Ranking side-chain swaps in a minibinder for an IrrE-like protein

The target was a bacterial IrrE N-terminal-like domain-containing protein, and the sequence used may represent just one domain of it. The site was a largely helical surface, where a leucine-rich patch lay between a short loop and a rim of charged and polar side chains.

Target sequence: MFHPWRALRTLTHVVVVWARPHPTAPAATDGATVIWLDPRMTQAERRCALTHELVHLEHGHRGCQPPAVEHAVRAAAARQLITLEQLADALPWSMSLDELADELWVTPLVLTDRLAGLTRTEREHLAALATEHSA

Starting minibinder, 76 residues: MSKEELIKELRREIGINTGLVIPGIKPLRELAKLIASANGKERLKYWLQYFDILSVVADASRAIKRNIKEIKELEQ

Predicted starting complex, target first:
């Protein structure tokens, strides 16, 4: 399971500031040394938000990014947070998108990004599991 | 392309993507019910159908949101 707090510990030059950076954004980074996190976020929200900002840092993104770049960051964060194996294990037991998100310890928005970003190979893997009969 | 022409094109794209979103709403709602009531491999089967529709609807919905934002920026 991916732990963004462990990844953060290897970045000794980066500090977390527990404050909401904008009225409309609960998290942000300067792309170098600071990550802002709204202290009112849930544990799942913090995990997702931190991962998202770490992806920005990994790519050296400073300031606002174009929509296509933000889309790529969301897709990358979702893939780090949710492996195909975790998804395959959870799907038979989860009765709704919200339950699946809780099981995977992510927000429903991150889960939606992961599901929308399934590759052909990943879809074929899940399909093979679905067609294995009980007999 | 003029500002007015760009806005017209963005609105046209919104219309096209709306045509992808709307037909997906009912199937997604029906599949959500099937997912809730099924078990095991049957539930996984319904999830896969859900993903097929969700991928189209999610992409179209993001494009609409982006286009609306671009129009607002051009009108300011």
């Amino acid at each position: 399971m991916f732990h963004p707090w462990r990844a953060l510990r290897t970045l000794t030059h980066v500090v977390v500031v527990w404050a909401r950076p904008h009225p409309t954004a609960p998290a942000a980074t300067d792309g170098a040394t600071v990550i802002w996190l709204d202290p009112r976020m849930t544990q799942a929200e913090r995990r997702c938000a931190l991962t998202h900002e770490l992806v920005h840092l990994e790519h050296g993104h400073r300031g606002c990014q174009p929509p296509a770049v933000e889309h790529a960051v969301r897709a990358a964060a979702a893939r780090q947070l949710i492996t195909l194996e975790q998804l395959a294990d959870a799907l038979p037991w989860s009765m709704s998108l919200d339950e699946l998100a809780d099981e995977l310890w992510v927000t429903p928005l991150v889960l939606t990004d992961r599901l929308a970003g399934l590759t052909r190979t990943e879809r074929e893997h899940l399909a093979a599991l679905a067609t294995e009969h009980s007999a | 392309m003029s500002k007015e022409e760009l806005i017209k094109e963005l609105r046209r794209e919104i219309g096209i993507n709306t045509g992808l979103v709307i037909p997906g709403i009912k199937p997604l709602r029906e599949l959500a019910k099937l997912i809730a009531s099924a078990n095991g491999k049957e539930r996984l089967k319904y999830w896969l159908q859900y993903f097929d529709i969700l991928s189209v609807v999610a992409d179209a919905s993001r494009a609409i949101k982006r286009n609306i934002k671009e129009i607002k920026e051009l009108e300011q």

Nothing here was measured in a laboratory: all structures and effects on binding are computational predictions.

In the starting model, the binder met the target mainly through its second helix. Binder Leu44, Trp47, Leu48, Phe51 and Leu54 covered the hydrophobic patch, while Arg43 rested on the target's Pro92 and the loop after it. Further along, binder Arg62 and Arg66 reached the target's His71 and Pro67, respectively. Each design was made from, and compared with, the best one so far, called the reference. At first this was the starting sequence.

Design 1. Lys45Tyr and Arg62Glu together were predicted to leave the stability of the complex about the same. Binder Arg62 had formed a salt bridge with target Asp113, but also sat near the positive charge of target Arg74. Glutamate paired with Arg74 instead, so one salt bridge may simply have replaced another. At binder position 45, lysine had only grazed target Ala130, and tyrosine found no lasting partner. Neither swap was kept.

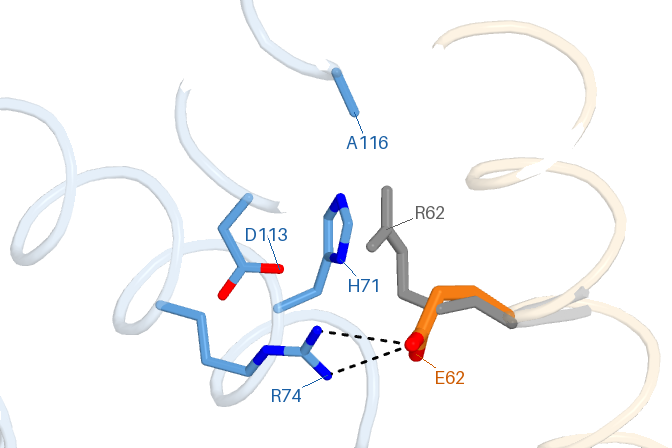
Arg62Glu, with the old side chain in gray, the new one in orange, and target His71, Arg74, Asp113 and Ala116 in blue. Each close-up shows one of several predicted models, with close polar atoms joined by dashes; a bond that most other predictions lack is treated as absent in the text.

Design 2. Arg43Val with Asp52Trp was predicted to destabilize the complex severely, and the pair was dropped. In the reference, binder Arg43 hydrogen-bonded to the backbone of target Pro92 and lay along Ser94 and Met95, while binder Asp52 paired with target Arg123. Valine cannot make that side-chain hydrogen bond, and tryptophan replaces a charge with a bulky ring. The variant could not be placed reliably on the target, and either swap may have been responsible.

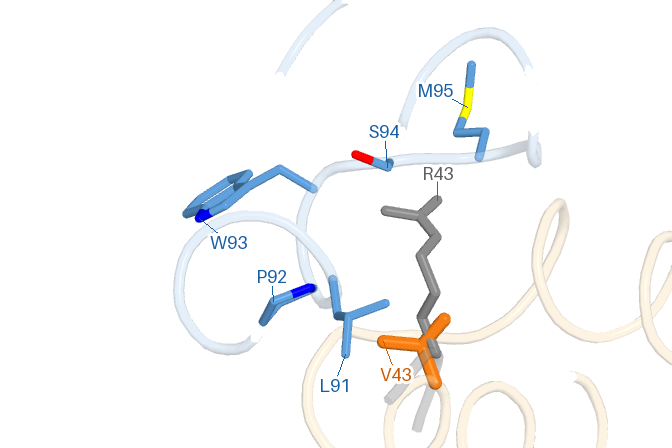
Arg43Val laid onto the reference pose, beside the target stretch from Leu91 to Met95.

Design 3. For Arg43Phe and Leu54Tyr, the prediction was a large destabilization, so the reference stood. No dependable binding arrangement emerged. Phenylalanine lacks the hydrogen-bonding group of binder Arg43, and tyrosine may have been too large for the space Leu54 occupied against target Thr112 and Leu115. The two effects could not be separated.

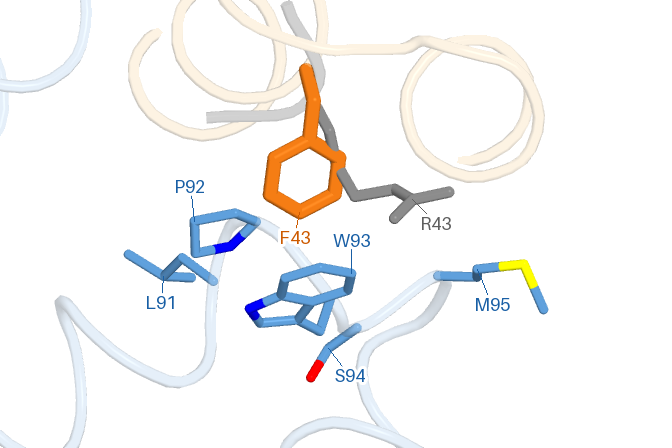
Arg43Phe superimposed on the reference pose, near target Pro92, Trp93, Ser94 and Met95.

Design 4. Leu48Asn, on its own, was predicted to destabilize the complex greatly and was discarded. Binder Leu48 had nestled against target Leu126 and Ala127. Asparagine is similar in size, but its amide needs hydrogen-bond partners to make up for leaving water, and those nonpolar side chains offer none. That cost is a plausible explanation, although the variant's position on the target was too uncertain to confirm it.

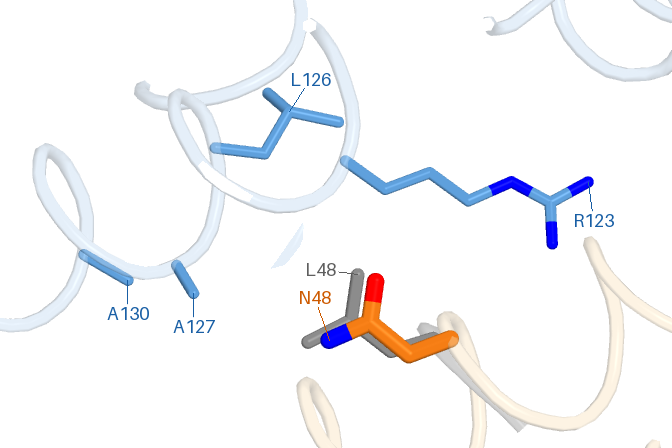
Leu48Asn with target Arg123, Leu126, Ala127 and Ala130.

Design 5. Combining Trp47Tyr with Arg66Gly made little difference to predicted stability. Binder Trp47 had sat among target Leu91, Leu97 and Leu100 and hydrogen-bonded to the backbone of Leu91 and Ser94. Tyrosine did a similar job, touching Leu91 and Leu100 and bonding to the backbone of Ser94 and Ser96, while binder Tyr50 took up the contact with Leu97. Glycine gave up the contact with target Pro67, and binder Arg62 lost both its bridge to target Asp113 and its closeness to Arg74. The reference was unchanged.

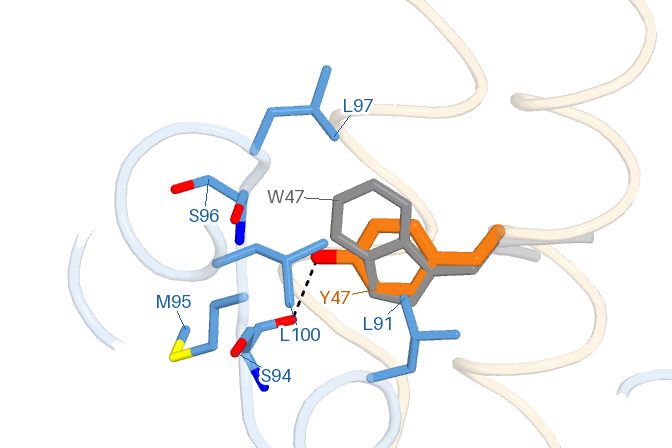
Trp47Tyr among target Leu91, Ser94, Ser96, Leu97 and Leu100.

Design 6. Thr18Ile and Trp47Phe were predicted to destabilize the complex sharply, and neither went forward. Binder Thr18, in the first helix, had no consistent contact with the target, which casts suspicion on position 47. Unlike tryptophan and tyrosine, phenylalanine has no side-chain donor to offer the target's backbone. Still, there was no trustworthy pose to inspect, and an effect of Ile18 on the binder's own fold could not be excluded.

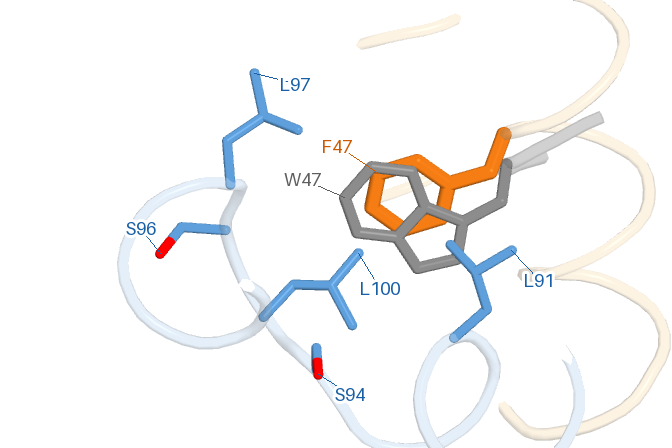
Trp47Phe alongside target Leu91, Ser94, Ser96, Leu97 and Leu100.

Design 7. With Asp52Tyr and Ala58Met, the complex was predicted to be about as stable as before. Tyrosine forfeited the salt bridge to target Arg123. Methionine reached target Thr112 and Ala116, where alanine had only brushed the latter. Elsewhere, binder Tyr50 met target Leu97, while binder Arg62 lost its charged neighbours and Arg66 left target Pro67. Gains and losses may have cancelled, and the swaps were not retained.

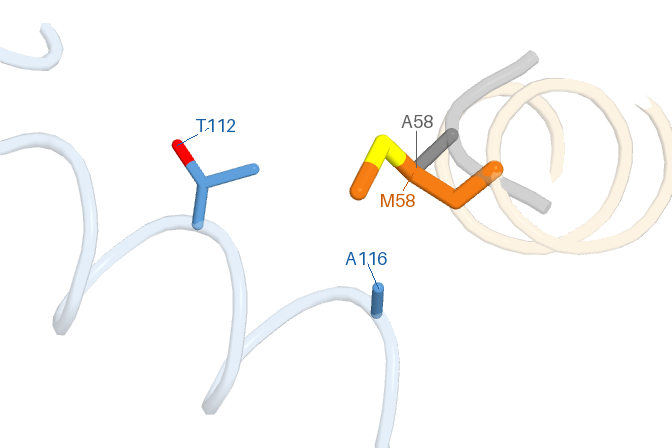
Ala58Met facing target Thr112 and Ala116.

Design 8. Gly40Pro plus Leu48Val was predicted to stabilize the complex, and this design became the reference. Binder Gly40 had scarcely reached target Pro92, whereas proline rested against both Pro92 and Trp93. Proline also restricts the backbone, which can suit the beginning of a helix. Valine preserved the nonpolar contacts with target Leu126 and Ala127. Binder Leu54 lost touch with target Thr112, and binder Arg62 with target Asp113 and Arg74. The added proline contacts offer an attractive explanation, but neither swap was tested alone.

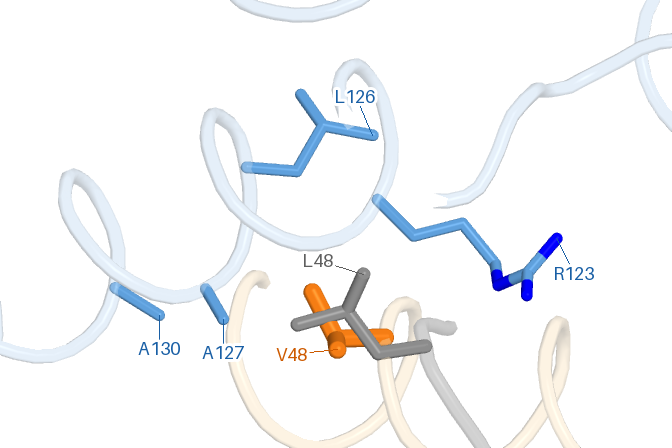
Leu48Val next to target Arg123, Leu126, Ala127 and Ala130.

Design 9. Leu44Lys and Lys45Glu brought a large predicted destabilization and were rejected. Binder Leu44 had been surrounded by target Leu91, Leu129 and Ala130, while Lys45 only skimmed the surface. Putting a charge into the leucine's hydrophobic setting seems the likelier problem, though the paired swaps and the lack of a reliable pose left this unproven.

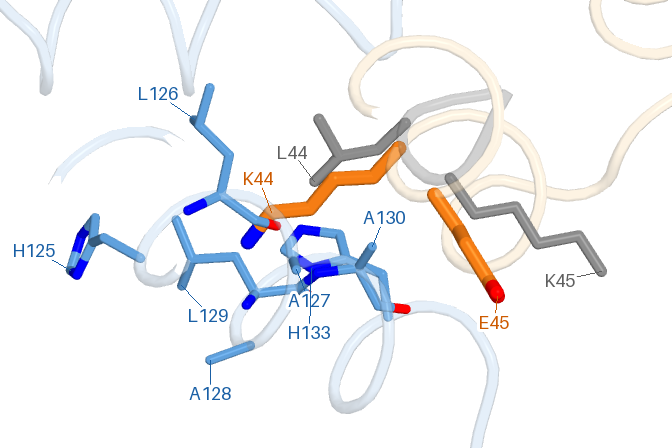
Leu44Lys and Lys45Glu laid onto the reference pose, with target Leu126, Leu129, Ala130 and His133.

Design 10. Glu42Arg was predicted to be roughly neutral. Neither side chain at binder position 42 engaged the target steadily, which probably explains why reversing the charge mattered so little. Binder Leu44 picked up contacts with target Pro92 and His133 without a clear benefit, and Glu42 stayed.

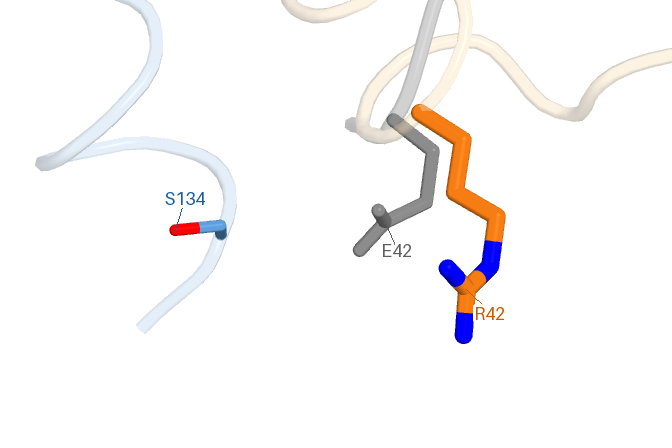
Glu42Arg shown with target Ser134.

Design 11. Pro40Phe together with Trp47Ala was predicted to destabilize the complex strongly, so both were set aside. Alanine removed the ring that had filled the space between target Leu91, Leu97 and Leu100, along with its hydrogen bonds. Phenylalanine, meanwhile, replaced a compact proline beside target Pro92 and Trp93. Either loss could have contributed, and the model gave no convincing placement of the binder.

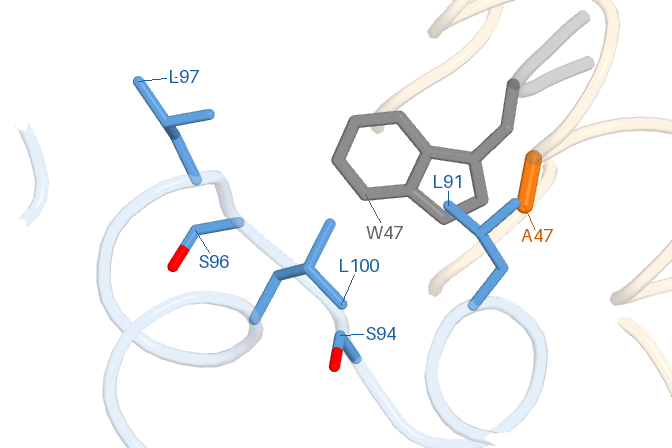
Trp47Ala amid target Leu91, Ser94, Ser96, Leu97 and Leu100.

Design 12. Ile35Val left predicted stability essentially unchanged. From the binder's first helix, both isoleucine and the shorter valine touched Met95 in the target's loop, suggesting that the extra carbon added little. The reference kept isoleucine.

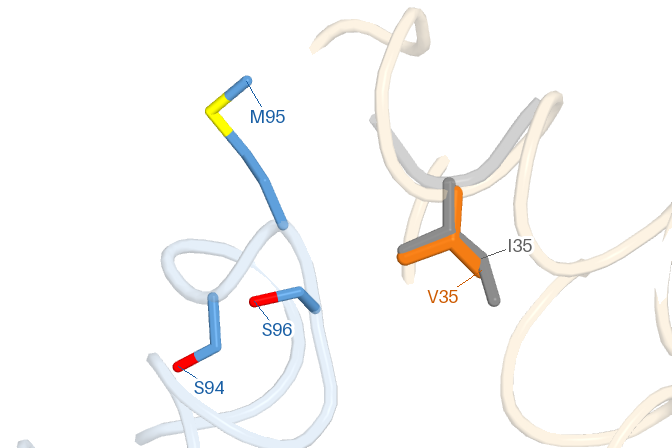
Ile35Val by target Ser94, Met95 and Ser96.

Design 13. Asp52Met was predicted neither to stabilize nor to destabilize the complex appreciably, and it was not adopted. The salt bridge to target Arg123 disappeared, and methionine made no regular contact in its place. Exposed salt bridges often contribute little because water competes for both charges. Loss of this bridge alone therefore seems unlikely to explain design 2.

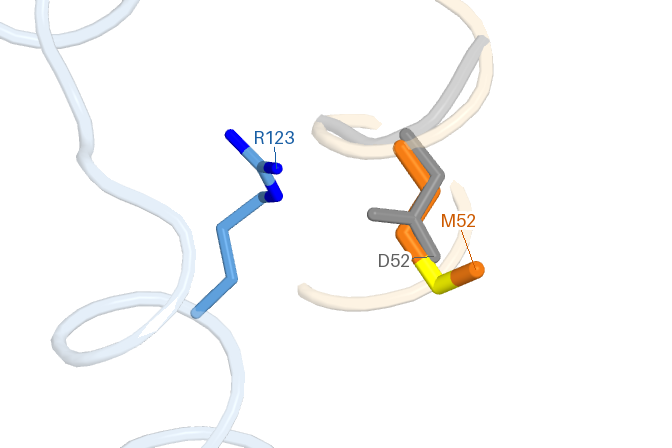
Asp52Met opposite target Arg123.

Design 14. Arg43Ala and Val48Lys came out about level with the reference in predicted stability. The binder, however, sat differently on the target. Its residue 43 left target Pro92 and Met95 for Arg123, and residue 48 left Leu126 and Ala127 for a glancing contact with Thr112. The result thus gave no evidence that lysine could fit valine's hydrophobic spot, and the reference was retained.

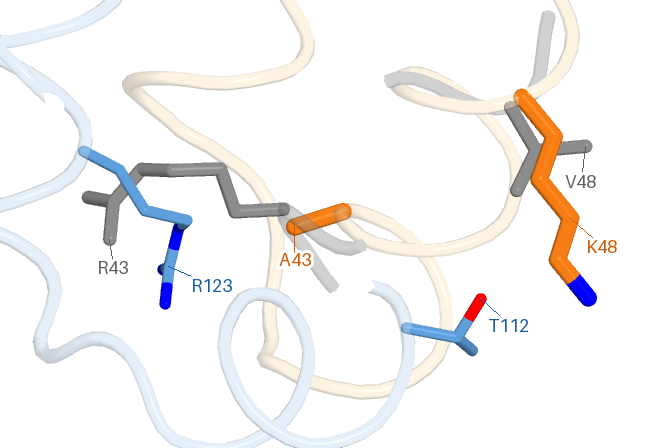
Arg43Ala and Val48Lys, with the old binder laid onto the new pose, near target Thr112 and Arg123.

Design 15. Phe51Ile and Arg66Asp were predicted to stabilize the complex, and both entered the reference. Binder Phe51 had touched target Leu91, Leu115, Leu118 and Leu126, while isoleucine kept only Leu115 and Leu118. Binder Arg66 had no steady partner in the outgoing reference, but aspartate hydrogen-bonded to target His71. Binder Ser55 also came against target Ala116. The new bond, an easier fit for the smaller side chain, or both may have helped.

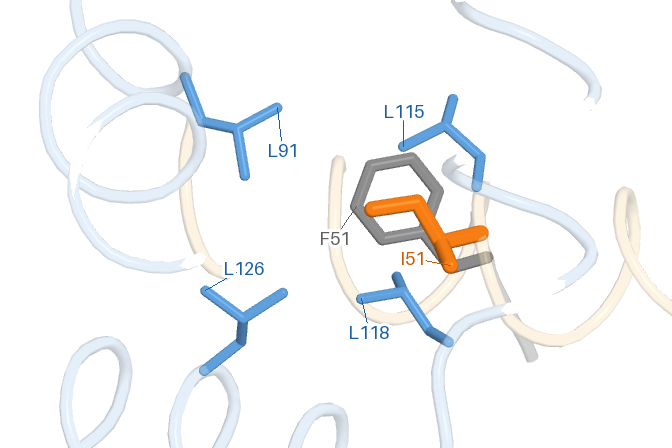
Phe51Ile within reach of target Leu91, Leu115, Leu118 and Leu126.

Design 16. Trp47Tyr, this time alone, had no appreciable predicted effect on stability. Tyrosine again lay against target Leu91 and Leu100 and bonded to the backbone of Ser94 and Ser96. Binder Lys41, Arg43 and Ile51 gained contacts with target His133, Pro92 and Arg123, respectively. Tryptophan stayed, but the result supported the idea that either aromatic hydrogen-bond donor could serve here.

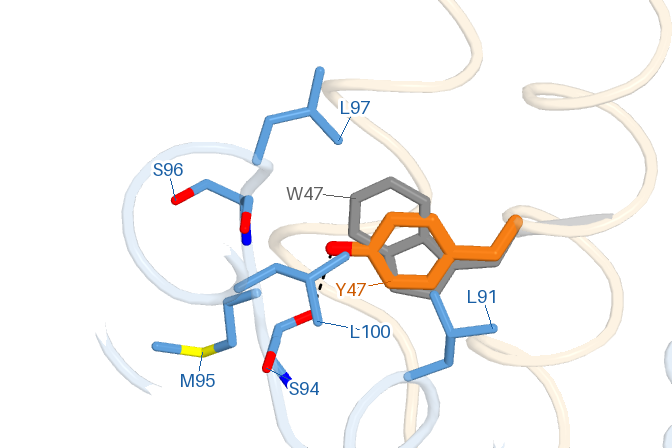
Trp47Tyr beside target Leu91, Leu97, Leu100 and the loop from Ser94 to Ser96.

Design 17. The single swap Ala58Val was predicted to stabilize the complex and was kept. Binder Ala58 had fallen just short of firm contact with target Thr112 and Ala116, and valine pressed against both, apparently filling a small gap. Binder Arg43 also settled on target Pro92, and binder Asp66 on target Pro67. Methionine had reached the same gap in design 7 without a net gain, but it came with another swap and in a different background.

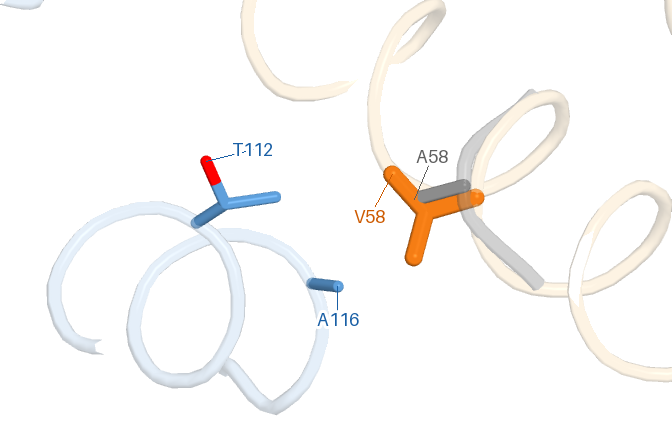
Ala58Val against target Thr112 and Ala116.

Design 17 ranked best overall, with a complex predicted to be far more stable than the starting one and a confidently modelled interface. It carried Gly40Pro, Leu48Val, Phe51Ile, Ala58Val and Arg66Asp.

Final sequence: MSKEELIKELRREIGINTGLVIPGIKPLRELAKLIASANPKERLKYWVQYIDILSVVVDASRAIKDNIKEIKELEQ

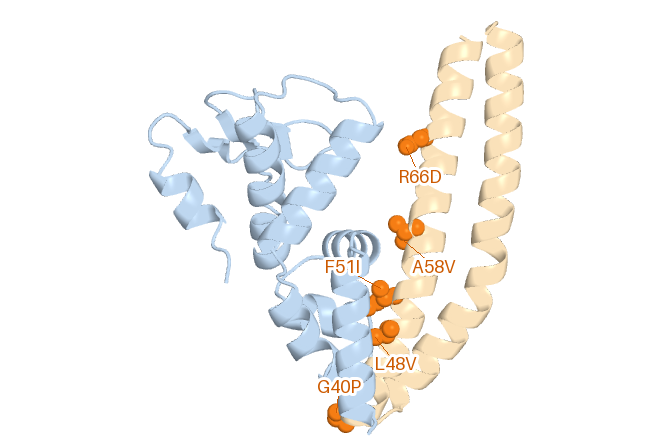
The whole final complex, with the target in pale blue, the binder in pale orange, and side chains that differ from the start as orange spheres.

For this target, the predictions favored a helix with a continuous nonpolar face. Binder Leu44 lay against target Leu91 and Leu129, Val48 against Leu126 and Ala127, Ile51 and Leu54 around Leu115, and Val58 against Thr112 and Ala116. Modest aliphatic side chains were enough, although only Val58 showed its benefit in isolation. At binder position 47, the models favored an aromatic ring able to hydrogen-bond to the target's backbone, either tryptophan or tyrosine.

At the ends of that face, the favored design placed binder Pro40 and Arg43 by target Pro92, and binder Asp66 by target His71. Binder positions 35, 42 and 52 tolerated the single swaps tried. The predictions argued most directly against polar asparagine at position 48. Paired swaps also suggested avoiding a charge at 44, phenylalanine or alanine at 47, and valine or phenylalanine in place of Arg43.